Client: How does this nanobody sit on its target, a DUF3846 domain-containing protein from Burkholderia?

Target sequence: MVEVVRVNAQRETLALEGLTEFEILRALQNAVGGYIQVLRLRDGSIMVANEDGDIRNLPYNALASGLAGDQIVGDVVVMSDAEMRKYMGD

Starting nanobody: QVQLAESGGGLVQPGGSLRLSCSASGGFFVFYTLGWYRQAPGKQRELVASIGGFSLRRTNYADSVKGRFTISRDNVEKRVYLEMNNLKPEDTAVYYCNAKFLDTDYWGQGTQVTVSS

Predicted starting complex, target first:
Amino acid sequence: MVEVVRVNAQRETLALEGLTEFEILRALQNAVGGYIQVLRLRDGSIMVANEDGDIRNLPYNALASGLAGDQIVGDVVVMSDAEMRKYMGD
Amino acid sequence: QVQLAESGGGLVQPGGSLRLSCSASGGFFVFYTLGWYRQAPGKQRELVASIGGFSLRRTNYADSVKGRFTISRDNVEKRVYLEMNNLKPEDTAVYYCNAKFLDTDYWGQGTQVTVSS
């Protein structure tokens, strides 16, 4: 399940089914509030985060940071490896 | 499966210019970090330039090519370019197109660039 993980620890489903490549990119950008970067998590899943989060002084995301094992700021998207292959290529 | 095809290599005199092009097929191009690498005989393959997959504006250049080479991408036509100006004999190499997403690299077949009098 593709989820948005908010800085307030709320989790929301992000619907990507049936979207084109550019629509998926837009959905991810909208969820994180800007241009994106992608991180591989230790469990093999994927986190999509704002690439300019530190420059923009986005708030610390405690849940996302715990998942990543690193300091993460702003709202993020989390998906499994299988979902990444389906929606982001391969 | 992503497939990459380079073109634009050739023989050029020192001080000349070439523009390399790489077309991509398969996969979701917009998510790849794209790059150009080169390998001269007897040397290791080295990064020449890269352009970010998720940040369309983030670029990186080897020190030896800064100010002379420019990387760019066209996400609609699924192409990446390397504009090479003021070419030098030490730029002689096979140039490879690369597409990277997380742990996976895709490579083209390479195109020869020769800078000689």

Consultant: Every structure and outcome here is a model's prediction, unverified by experiment. Numbering runs sequentially along each chain, without an antibody scheme.

In CDR1, Phe28, Val30 and Phe31 lie against target helices around Glu21, Leu25 and Met88. CDR2's Phe54 covers the target strand from Ile36 to Val38, and Ser55 hydrogen-bonds to target Glu51. In CDR3, Phe101 and Leu102 meet target Met84, while Asp103 pairs with target Arg40. This design is our reference until a mutant improves on it.

Client: What's the binding outcome of p.Phe28Leu?

Consultant: No meaningful shift is predicted, so the reference stays. Leucine keeps the ring's packing against target Glu21, Tyr87 and Met88, losing Gly89, while contacts elsewhere come and go. An aromatic ring seems dispensable here.

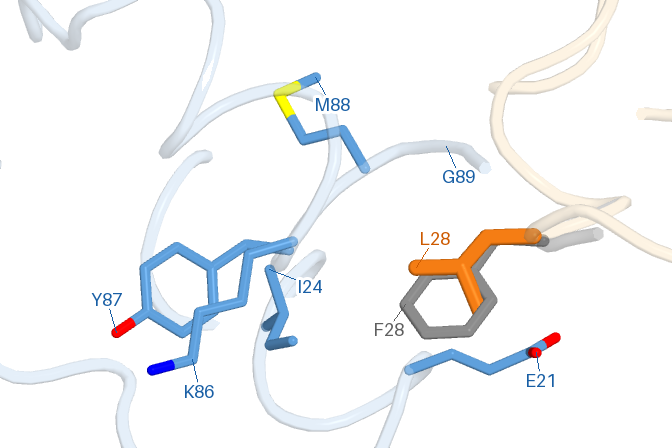
Binder p.Phe28Leu near target Glu21, Tyr87 and Met88, with the old side chain gray, the new one orange and target residues blue. Only one of the repeated predictions is pictured each time, with dashes for its possible hydrogen bonds; the description keeps to bonds found in a majority of the models.

Client: Does p.Phe101Ile give the target a stronger partner?

Consultant: No, a predicted equivalent, which we leave aside. Phenylalanine rests on target Met84 and Met88, whereas isoleucine only grazes them. That lost packing costs surprisingly little.

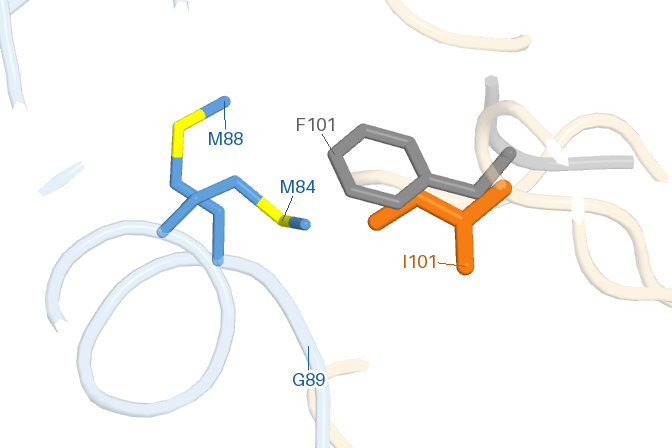
Binder p.Phe101Ile beside target Met84 and Met88.

Client: Predict the effect of p.Phe28Lys with p.Phe54Asn on complex formation.

Consultant: It is predicted to be favoured, and this mutant becomes the reference. Lys28 retains the ring's contacts with target Glu21, Tyr87, Met88 and Gly89. Asn54 exchanges target Gln37 and Val38 for Leu25 and Tyr35, and hydrogen-bonds to the backbone of Ile36. An amide can satisfy a strand edge as phenylalanine cannot, though neither substitution can be credited alone.

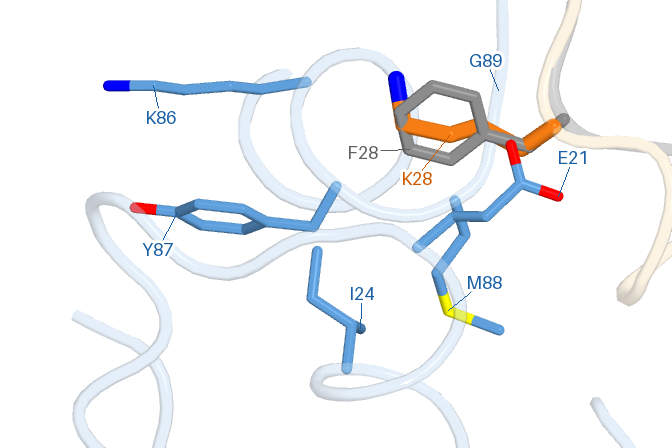
Binder p.Phe28Lys near target Glu21, Tyr87, Met88 and Gly89.

Client: Rank p.Lys28Asn with p.Asn54Gly against the reference.

Consultant: The reference is predicted to bind more strongly. Asn28 bonds to target Tyr87's backbone but packs less widely. Gly54 makes a backbone hydrogen bond to target Gln29, yet gives up asparagine's packing and its bond to Ile36. Either shortening could be responsible.

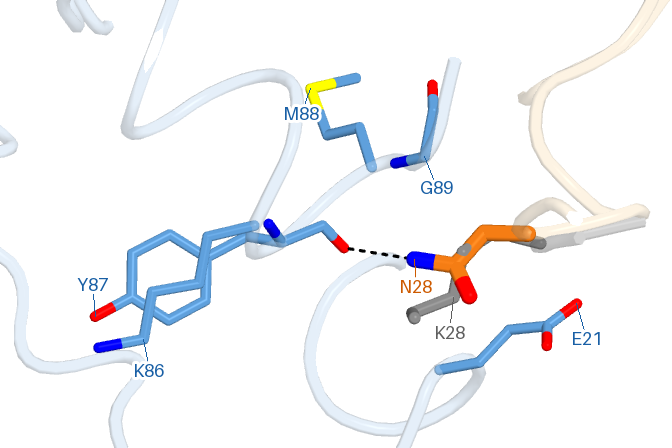
Binder p.Lys28Asn near target Glu21, Tyr87 and Met88.

Client: What does p.Ser55Leu do to binding?

Consultant: A reduction is predicted. Serine sits against target Tyr35 and hydrogen-bonds to Glu51. Leucine cannot make that bond and hardly reaches Tyr35, suggesting that this spot prefers a polar group.

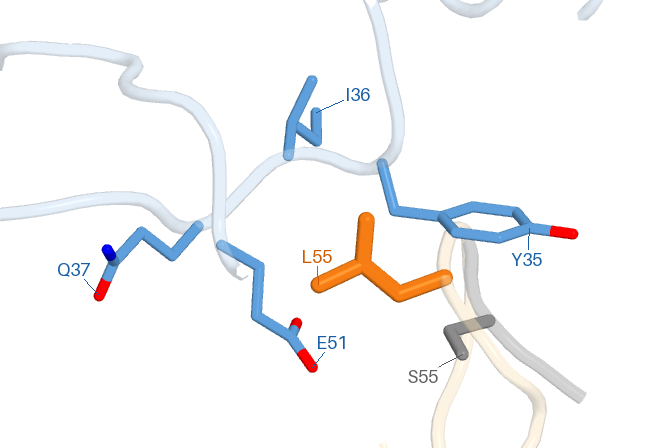
Binder p.Ser55Leu beside target Tyr35 and Glu51.

Client: Could you check whether p.Gly27Ile makes a stronger partner?

Consultant: Yes, it is predicted to, and we carry it forward. Glycine and isoleucine both merely brush target Glu21 and Asp90, although binder Tyr106 now packs against Asp90. Direct contacts explain little; perhaps replacing flexible glycine steadies CDR1.

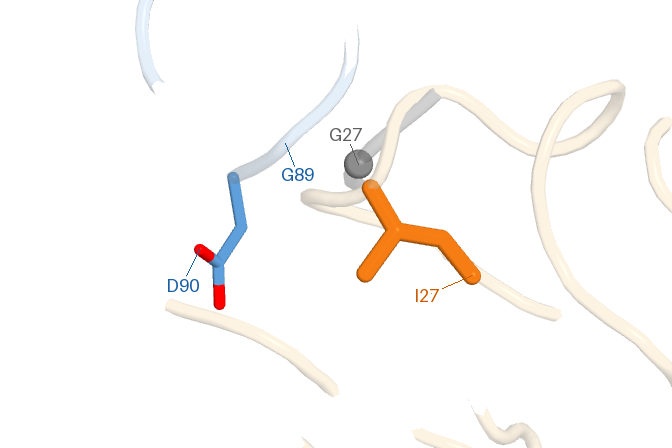
Binder p.Gly27Ile near target Gly89 and Asp90.

Client: How would p.Phe31Ser with p.Leu102Lys affect complex formation?

Consultant: It is predicted to be strongly disfavoured, and the mutant cannot be placed reliably on the target. In the reference, Phe31 fills a hydrophobic patch of target Ile24, Leu25, Leu28 and Met88, while Leu102 covers Val38 and Met84. A small hydroxyl and a charge probably suit these surfaces poorly, but their effects cannot be separated.

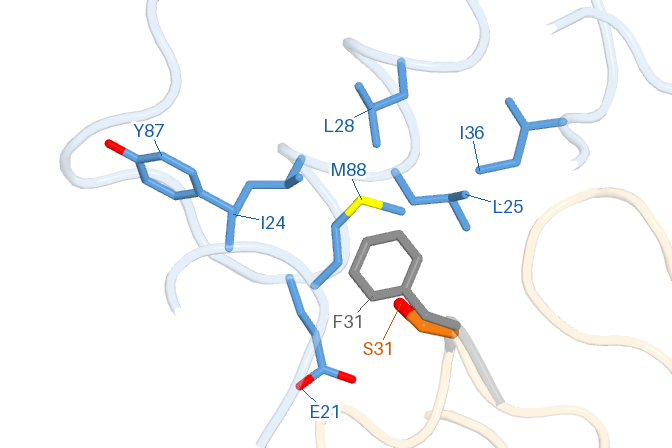
Binder p.Phe31Ser, laid onto the earlier design's pose, near target Ile24, Leu25, Leu28 and Met88.

Client: Which binds more strongly, p.Val30Glu or the reference?

Consultant: The reference, by prediction. Valine packs against target Glu21, Phe22 and Leu25; glutamate keeps only Phe22. The backbone hydrogen bonds from binder positions 29 and 30 to Glu21 also disappear, plausibly because the two acids repel.

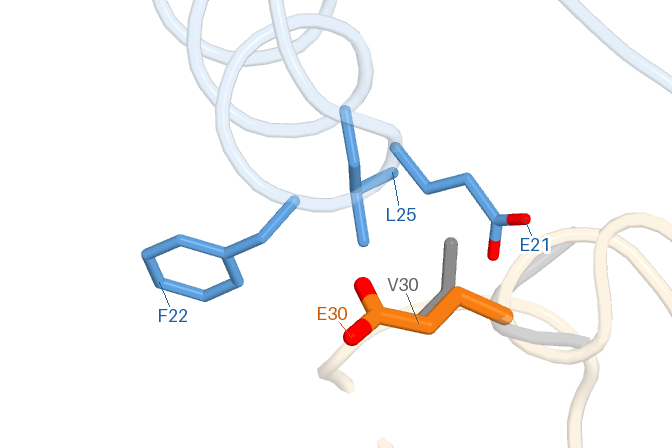
Binder p.Val30Glu beside target Glu21, Phe22 and Leu25.

Client: What's the outcome of p.Tyr32Gly?

Consultant: A predicted reduction in binding. Tyrosine only skims target Met88, Gly89 and Asp90. Glycine makes no lasting contact, and binder Tyr106 loses its packing on Asp90. The ring may matter by supporting the surrounding loops.

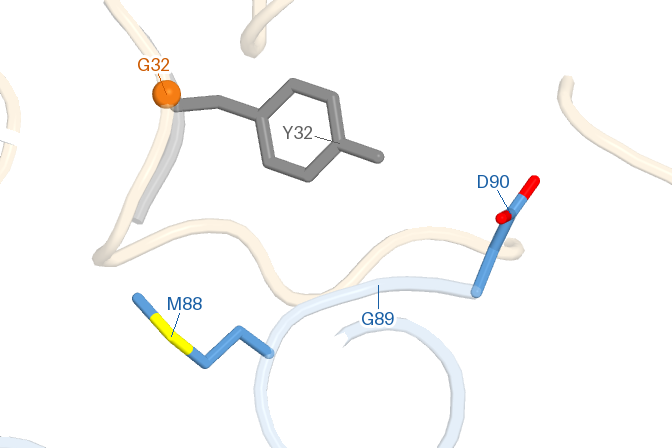
Binder p.Tyr32Gly near target Met88, Gly89 and Asp90.

Client: Does p.Phe31Ile with p.Phe101Leu give a stronger partner?

Consultant: No, a much weaker one is predicted, with no dependable binding pose. Both rings meet target Met88 in the reference, with Phe101 also covering Val38 and Met84. Since position 101 tolerated isoleucine earlier, suspicion falls on position 31, though this pair cannot settle it.

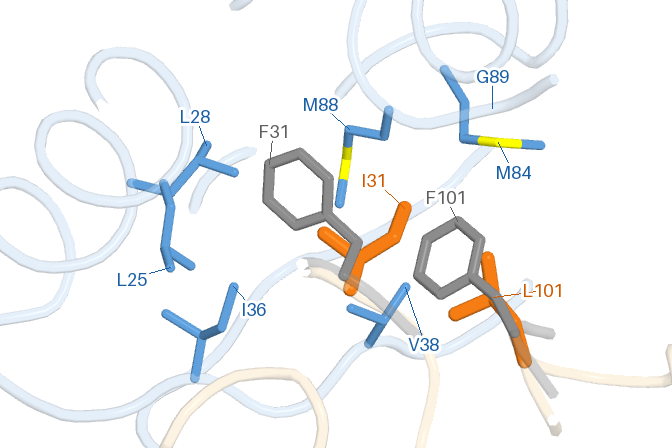
Binder p.Phe31Ile and p.Phe101Leu near target Leu25, Leu28, Val38, Met84 and Met88.

Client: Predict what p.Tyr106Trp does to complex formation.

Consultant: It should leave it about unchanged, so tyrosine stays. Tyrosine packs against target Asp90 and hydrogen-bonds to it, while tryptophan scarcely touches it. That interaction appears to contribute little.

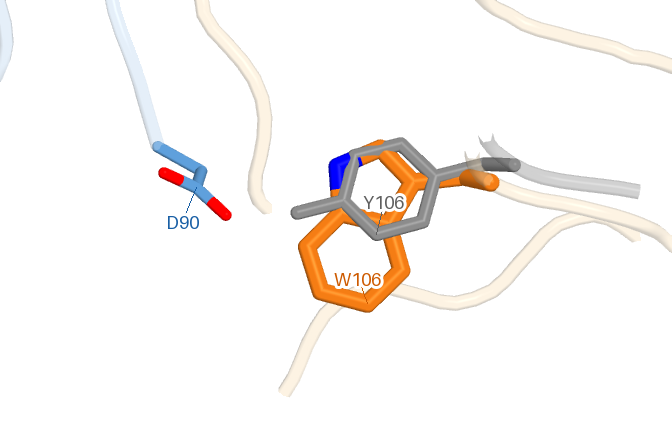
Binder p.Tyr106Trp beside target Asp90.

Client: Rank p.Ser55Asn against the reference.

Consultant: The mutant appears stronger in the model and becomes the reference. By this stage, Ser55 only packs against target Tyr35. Asparagine keeps that contact and hydrogen-bonds to Glu51, presumably helped by its longer reach. The gain comes despite binder Arg58 losing its packing on target Glu51 and its salt bridge to Asp52.

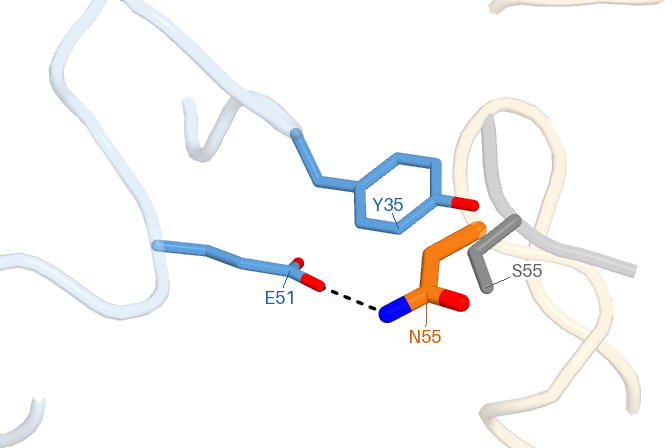
Binder p.Ser55Asn beside target Tyr35 and Glu51.

Client: What's the binding outcome of p.Lys28Arg with p.Val30His?

Consultant: A reduction is expected. Arginine preserves lysine's packing and its bond to target Lys86's backbone, but loses the bond to Gly89. Histidine adds a hydrogen bond to target Glu21 and contact with Phe22, while binder Asn75 loses Phe22. The contacts don't clearly explain the decline or single out either substitution.

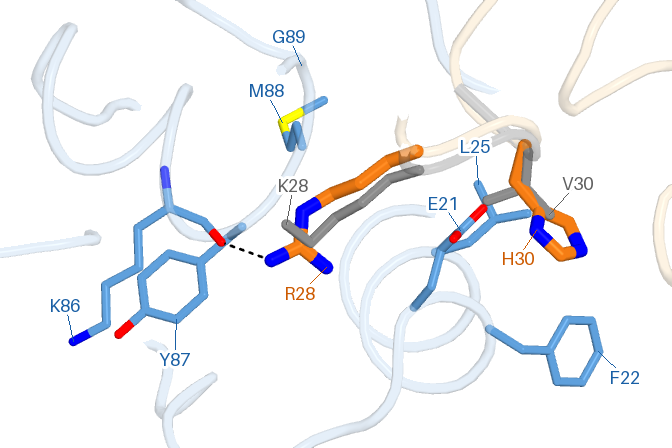
Binder p.Lys28Arg and p.Val30His near target Glu21, Phe22, Lys86 and Gly89.

Client: Would p.Asn54Met with p.Arg58Asn make a stronger partner?

Consultant: No, a weaker one, according to the prediction. Methionine packs on target Leu25, Ile36 and Val38 but forfeits asparagine's hydrogen bonds to Gln29 and the Ile36 backbone. At binder position 58, a salt bridge with target Glu51 becomes a neutral hydrogen bond. Either polar loss could matter.

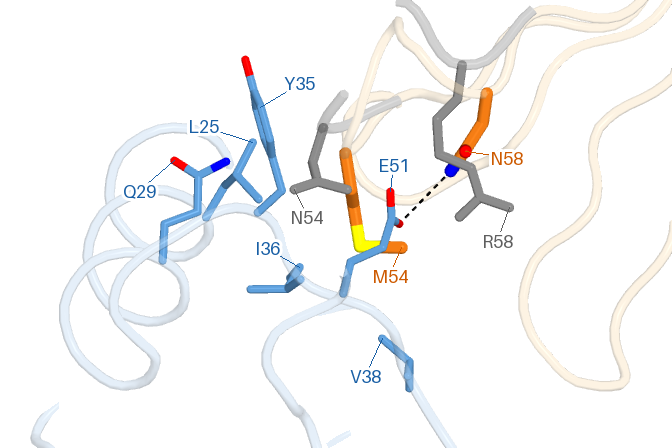
Binder p.Asn54Met and p.Arg58Asn near target Gln29, Ile36 and Glu51.

Client: And complex formation with p.Phe31Tyr plus p.Asn55Val?

Consultant: It is predicted to be heavily disfavoured. Tyr31 keeps only target Met88, losing Ile24, Leu25, Leu28 and Ile36, perhaps because its hydroxyl fits poorly among them. Val55 loses both target Tyr35 and Glu51. Both may contribute.

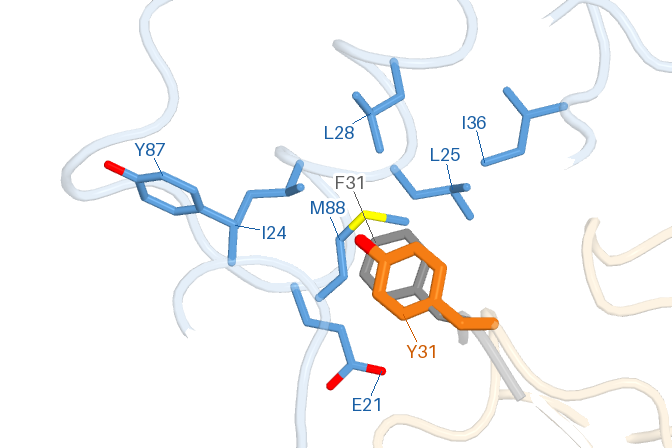
Binder p.Phe31Tyr near target Ile24, Leu25, Leu28, Ile36 and Met88.

Client: How does p.Phe31Val rank against the reference?

Consultant: The reference is expected to bind more strongly. Of phenylalanine's hydrophobic patch, valine reaches only target Met88, and a new bond from binder Tyr32 to target Asp90 does not compensate. This lone substitution suggests that position 31 needs size as well as hydrophobicity.

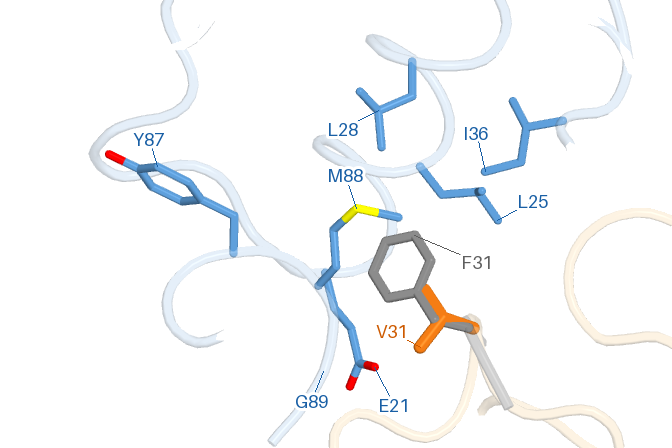
Binder p.Phe31Val near target Leu25, Leu28, Ile36 and Met88.

Client: What's the binding outcome of p.Lys100Gly with p.Thr104Tyr?

Consultant: A predicted improvement, and both are kept. Neither original residue holds onto the target, nor does Gly100. Tyr104, however, lies across target Met84, Arg85, Gly89 and Asp90 and hydrogen-bonds to Arg85. Binder Lys28 and Tyr32 also gain bonds to target Gly89's backbone. The tyrosine is the likelier contributor, but glycine could help by reshaping CDR3.

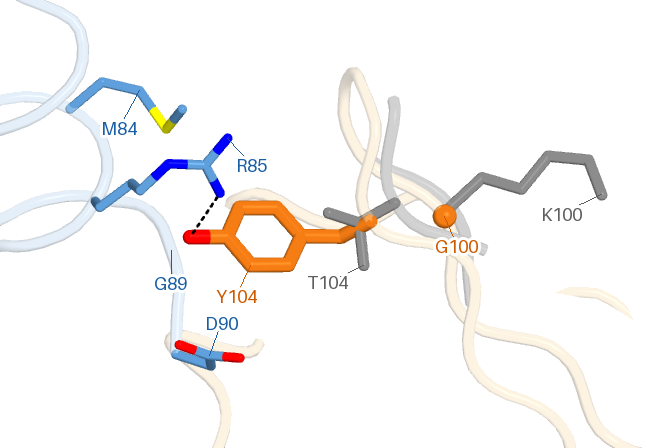
Binder p.Lys100Gly and p.Thr104Tyr near target Met84, Arg85, Gly89 and Asp90.

Client: Which design comes out best overall?

Consultant: That last mutant, with a confidently modelled interface and far better predicted binding than the start. It carries p.Gly27Ile, p.Phe28Lys, p.Phe54Asn, p.Ser55Asn, p.Lys100Gly and p.Thr104Tyr.

Final sequence: QVQLAESGGGLVQPGGSLRLSCSASGIKFVFYTLGWYRQAPGKQRELVASIGGNNLRRTNYADSVKGRFTISRDNVEKRVYLEMNNLKPEDTAVYYCNAGFLDYDYWGQGTQVTVSS

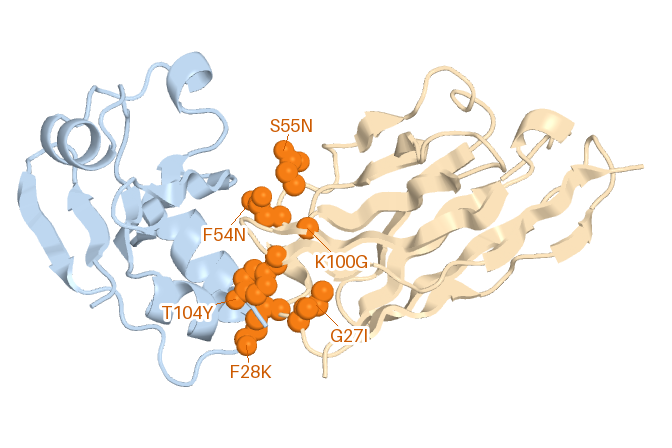
The final complex, with the target pale blue, the binder pale orange and side chains that differ from the start as orange spheres.

Client: So what does this target want from a binder?

Consultant: The predictions favour a hydrophobic centre with polar contacts around it. Binder Phe31 fills the patch formed by target Ile24, Leu25, Leu28, Ile36 and Met88, and every mutant replacing it fares worse. Val30 sits beside it, while Phe101 and Leu102 cover target Val38 and Met84, with some latitude at 101.

Around that centre, they favour asparagine at binder position 54 for target Gln29 and the Ile36 backbone, and at 55 for Glu51, alongside Arg58. Lys28 and Tyr104, the latter together with Gly100, engage the target's C-terminal end. Ile27 and Tyr32 appear to help, possibly indirectly.

They argue against shrinking Phe31, placing an acid at binder position 30 beside target Glu21, putting an aliphatic side chain at 55, or stripping Tyr32 to glycine. More tentatively, since these changes came in pairs, they discourage a polar group at 31, a charge at 102 and losing the amide at 54.